# Shaping a nanobody against a Vagococcus cysteine desulfurase

A tyrosine sits on a loop of this target, a cysteine desulfurase from Vagococcus, with a glutamate beside it. Nearby, a helix, a strand and other loops complete the site facing our nanobody.

Target: MAFEQATSVLGSPVQYKMSPQAKRYTFKDLGFSETKQGNLQFDRALDMTVSKTGPRFKITVAKDLQTLKMGVTTPNGLKQINIYEKEEHAELRQNLEYMLNEMVSRGCFEVIS

Starting nanobody: QVQLVESGGGLVQAGGSLRLSCAASGSISYIYLMGWYRQAPGKQREVVATSVGRFITVYADSVKGRFTISRDNDKNTVDLQMNNLKPEDTADYYCRAFVSSYGSKAPTYWGQGTQVTVSS

Every structure here is a model, and every binding outcome is computed from such models rather than measured. Numbering runs sequentially along each chain, without an antibody scheme. Each round alters the binder and compares it with the working design, the best so far.

## 1. Positions 53 and 56

In CDR2, G53 grazes target N101, while I56 packs against target N101, V104 and V111. Does G to D at position 53, with I to N at position 56, leave binding intact?

No, predicted binding is badly impaired, and no reliable pose emerges. Adding charge and removing a hydrophobic side chain could each hurt, but their effects cannot be separated here.

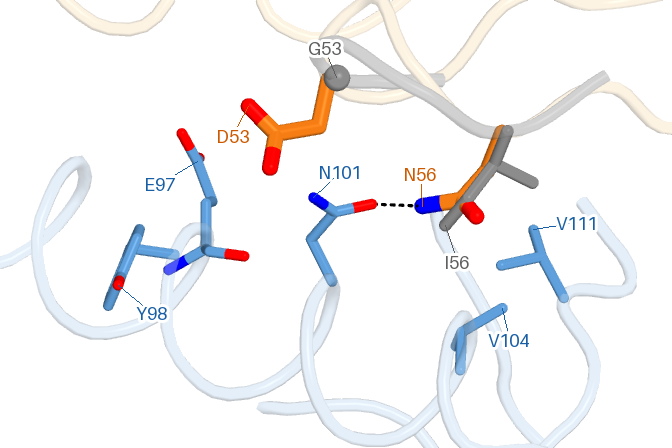
Substitutions at 53 and 56 near target N101, V104 and V111, with old side chains gray, new ones orange and target residues blue. Throughout, dashed lines are the polar contacts of just the one model drawn; the text goes by what most predictions agree on, which may be fewer bonds.

## 2. Position 108

T108 in CDR3 has no consistent target contact. T to D at position 108: keep or toss?

Toss, since predicted binding worsens and the pose becomes uncertain. The contacts offer no explanation.

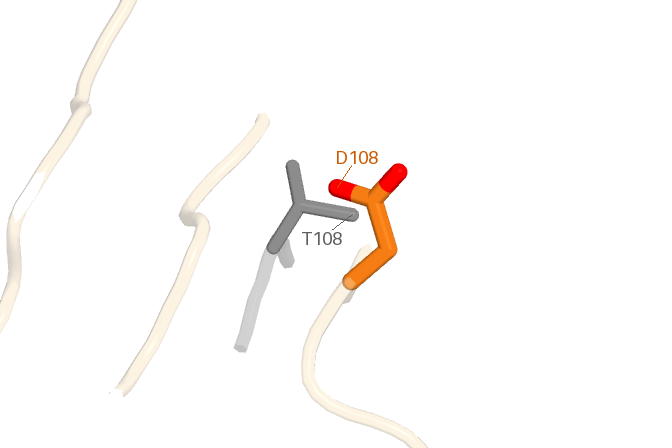
T to D at position 108, with no target residue close enough to draw.

## 3. Position 53

Again G53 lies lightly against target N101. Is binding diminished by G to S at position 53 alone?

Yes, sharply, in the prediction, with no dependable pose. Both serine and the earlier aspartate add a side chain, so this spot may need glycine's small size or backbone freedom.

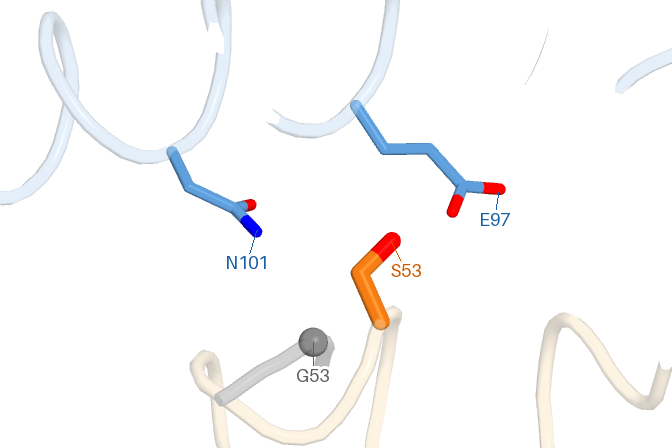
G to S at position 53, with target E97 and N101.

## 4. Position 33

L33 in CDR1 rests on target V14. Would L to N at position 33 help or hurt?

It is predicted to hurt greatly, leaving the binder's placement unresolved. A polar amide is probably a poor partner for valine's hydrocarbon side chain.

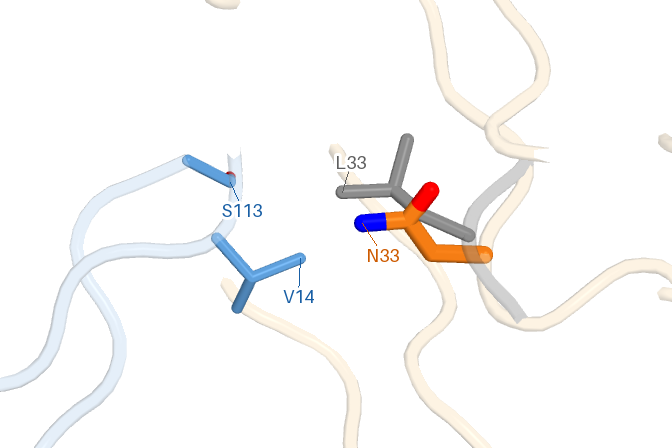
L to N at position 33, overlaid on the earlier pose, with target V14 and S113.

## 5. Position 32

Y32 in CDR1 packs against target V14 and E97 and hydrogen-bonds to target Y16. Is there any benefit from Y to F at position 32?

None; it is a predicted liability, and the pose is uncertain. Phenylalanine lacks only the hydroxyl, which suggests that this hydrogen-bonding group matters.

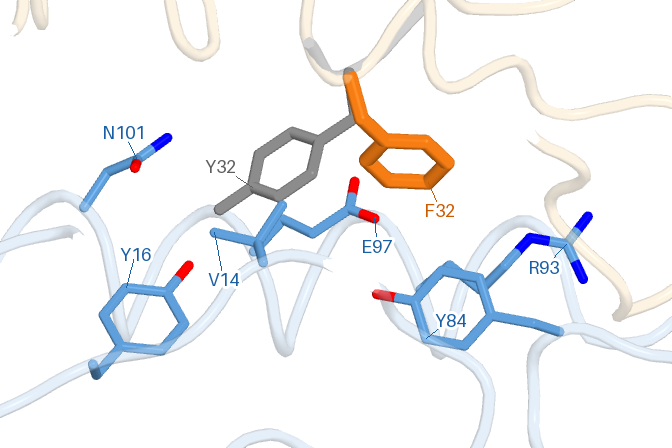
Y to F at position 32, overlaid on the earlier pose, with target residues including V14, Y16 and E97.

## 6. Position 32

The working design still has Y32 against target V14, Y16 and E97. Should we expect Y to V at position 32 to preserve binding or change it?

Expect a large change for the worse, without a trustworthy pose. Valine gives up both hydroxyl and ring, so the ring's reach and packing probably count too.

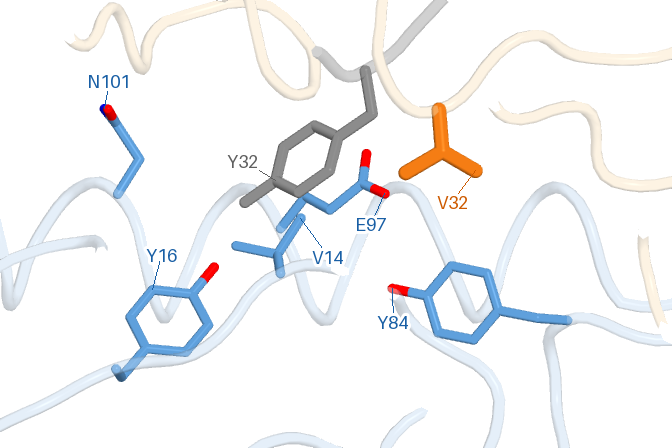
Y to V at position 32, with target residues including V14, Y16 and E97.

## 7. Position 32

One of Y32's partners, target E97, is acidic. Does Y to R at position 32 leave binding intact?

No, modelled binding falls steeply, and no pose is convincing. Arginine could pair with glutamate, but apparently cannot stand in for tyrosine's flat ring.

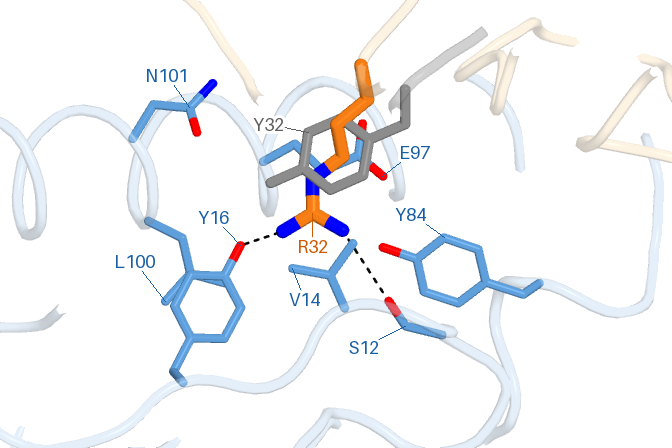
Y to R at position 32, with target residues including V14, Y16 and E97.

## 8. Positions 32 and 96

Y32 retains its three partners, while R96 at the base of CDR3 brushes target P13 and S113. Y to F at position 32 plus R to D at position 96: keep or toss?

Toss; predicted binding is far worse, with no reliable pose. The phenylalanine alone costs less, so the charge reversal probably adds harm.

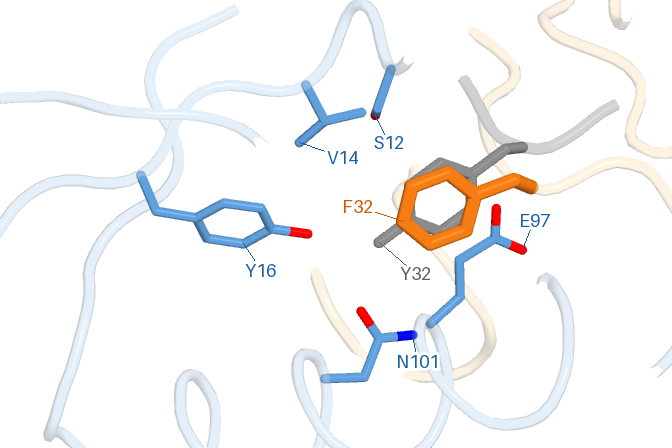
Y to F at position 32, with target residues including V14, Y16 and E97.

## 9. Positions 104 and 107

Neither S104 nor P107 in CDR3 touches the target consistently. Is binding diminished by S to G at position 104 with P to R at position 107?

No, predicted binding is enhanced, and both enter the working design. G104 only skims target E87, and R107 finds no lasting partner.

The larger shift is in CDR1. Binder Y30 now packs against target E97, while Y32 leaves target V14, Y16 and E97 to pack and hydrogen-bond with target R93. A more flexible CDR3 may let the binder settle differently, though neither substitution can be credited alone.

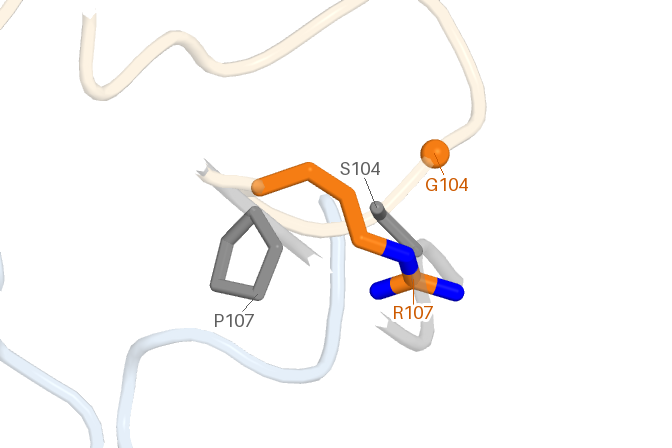
Substitutions at 104 and 107, with the old binder overlaid on the new pose and no target residue close enough to draw.

## 10. Position 98

F98 in CDR3 nestles against target S12, P13 and Y84. Would F to M at position 98 help or hurt?

It hurts severely in the prediction, and the pose is unresolved. Methionine is hydrophobic too, but proline and tyrosine likely favor a rigid aromatic face.

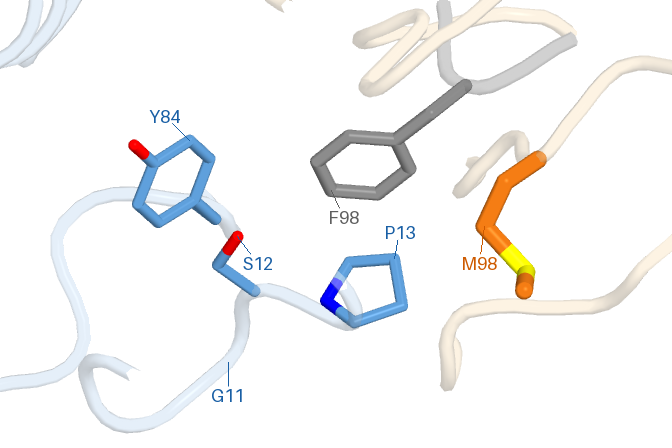
F to M at position 98, with target G11, S12, P13 and Y84.

## 11. Position 32

Y32 now packs against target Y84 and R93, hydrogen-bonding to the latter. Is there any benefit from Y to E at position 32?

None; it is a major predicted liability, with no credible pose. A possible salt bridge to target R93 seems not to repay the lost ring, and nearby target E97 may repel the acid.

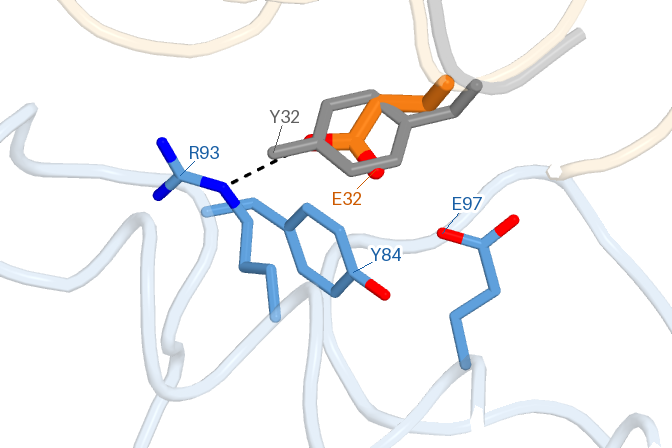
Y to E at position 32, with target Y84, R93 and E97.

## 12. Position 52

V52 in CDR2 packs against target V14. Should we expect V to L at position 52 to preserve binding or change it?

Expect it to change for the worse. L52 reaches both target V14 and V111, and binder G103 gains a backbone hydrogen bond to target E87. However, binder I56 loses target V111, so the larger leucine may crowd out its neighbor.

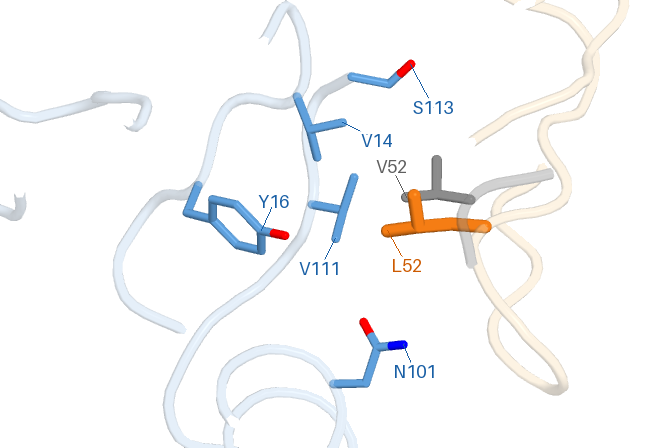
V to L at position 52, with target residues including V14 and V111.

## 13. Position 104

Binder G104 makes only glancing contact with target E87. Does G to P at position 104 leave binding intact?

No, computed binding is heavily impaired, and the placement is uncertain. Proline restricts the backbone and may forbid a loop shape that glycine, and the original serine, allow.

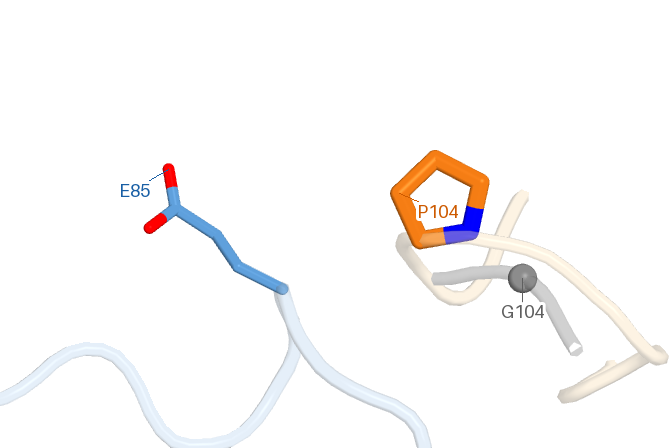
G to P at position 104, with target E85.

## 14. Positions 29 and 106

S29 in CDR1 has no regular partner, while A106 in CDR3 packs on target Y84 and shares a backbone hydrogen bond with it. S to T at position 29 with A to G at position 106: keep or toss?

Toss, as predicted binding drops greatly and no pose is dependable. Losing alanine's methyl could loosen the hold on target Y84, but the threonine may also contribute.

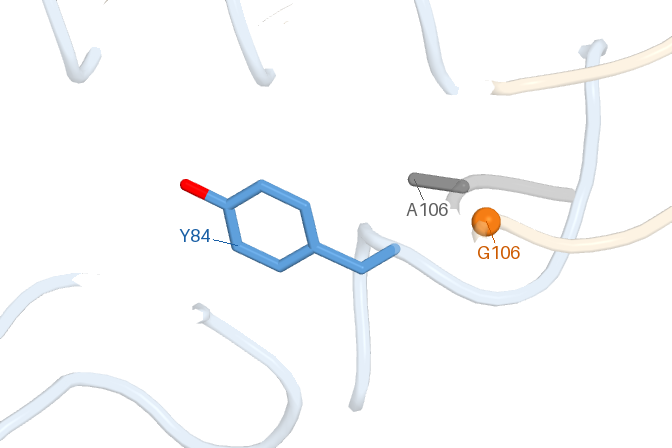
A to G at position 106, with target Y84.

## 15. Position 55

F55 in CDR2 makes no sustained target contact. Is binding diminished by F to I at position 55?

No, modelled binding improves, and I55 joins the working design. It packs against target N101. Binder V52 also reaches target V111, and the backbones of binder G53 and G103 hydrogen-bond to target N101 and E87 respectively. The smaller side chain may let CDR2 sit closer to the helix.

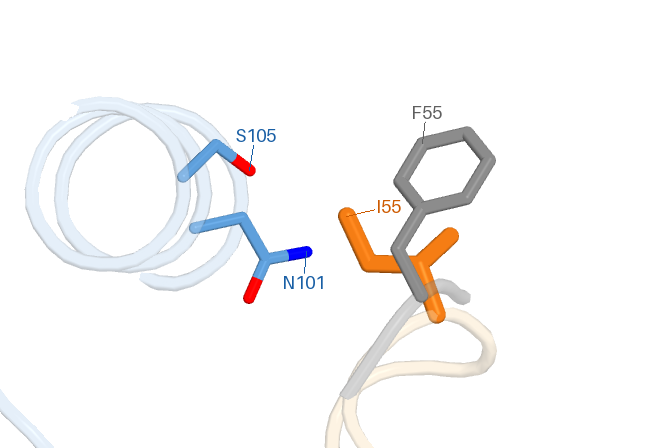
F to I at position 55, with target N101 and S105.

## 16. Position 30

Y30 in CDR1 packs against target E97 and hydrogen-bonds to it. Would Y to R at position 30 help or hurt?

It is predicted to hurt a great deal, even though R30 forms a salt bridge with target E97 and packs on target Q94. An exposed charge pair competes with water and may be worth less than tyrosine's ring and hydroxyl.

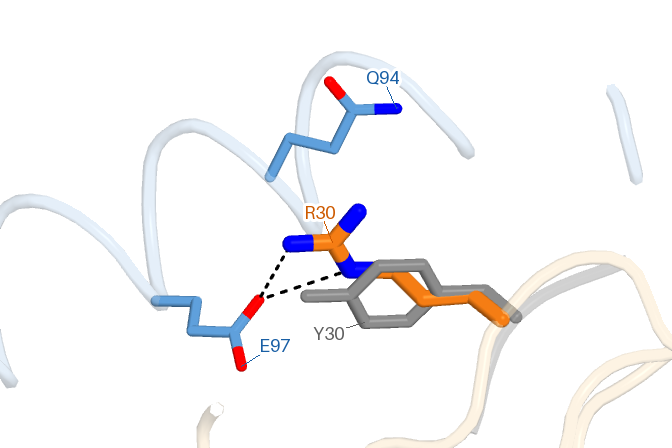
Y to R at position 30, with target Q94 and E97.

## 17. Position 102

Y102 in CDR3 just brushes target E87. Is there any benefit from Y to R at position 102?

Yes, there is a predicted benefit, and the working design takes R102. It makes no persistent contact, so contacts do not explain the gain. Longer-range attraction to target E85 and E87 is one possibility.

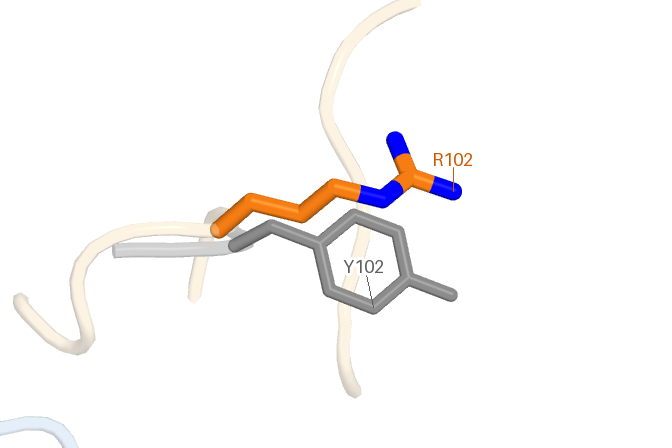
Y to R at position 102, with no target residue close enough to draw.

## What this target wants

The best design carries I55, R102, G104 and R107. Its modelled interface is confident, and its predicted binding is far better than the start's.

Final nanobody: QVQLVESGGGLVQAGGSLRLSCAASGSISYIYLMGWYRQAPGKQREVVATSVGRIITVYADSVKGRFTISRDNDKNTVDLQMNNLKPEDTADYYCRAFVSSRGGKARTYWGQGTQVTVSS

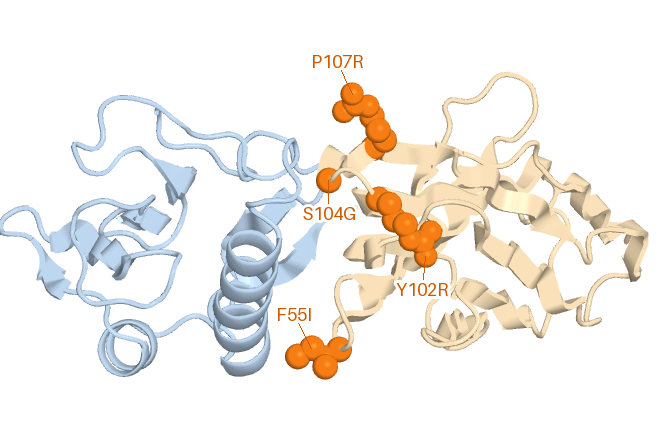
The final complex, with the target pale blue, the binder pale orange and side chains that differ from the start as orange spheres.

The predictions favor three aromatic anchors on the binder: Y30 against target E97, Y32 against target Y84 and R93, and F98 against target S12, P13 and Y84. In CDR2 they favor compact hydrophobic side chains, with V52, I55, I56 and V58 together covering target V14, N101, V104 and V111. Glycine is preferred at binder position 53, and leucine over asparagine at 33.

In the modelled CDR3, A106 holds target Y84 through packing and a backbone hydrogen bond, while K105 lies against target E85. This loop appears to suit flexibility at 104 and added positive charge.

The predictions argue against new acids in CDR3, proline at 104, leucine at 52, and trading either CDR1 anchor for a charged side chain, even when an opposite charge lies close by.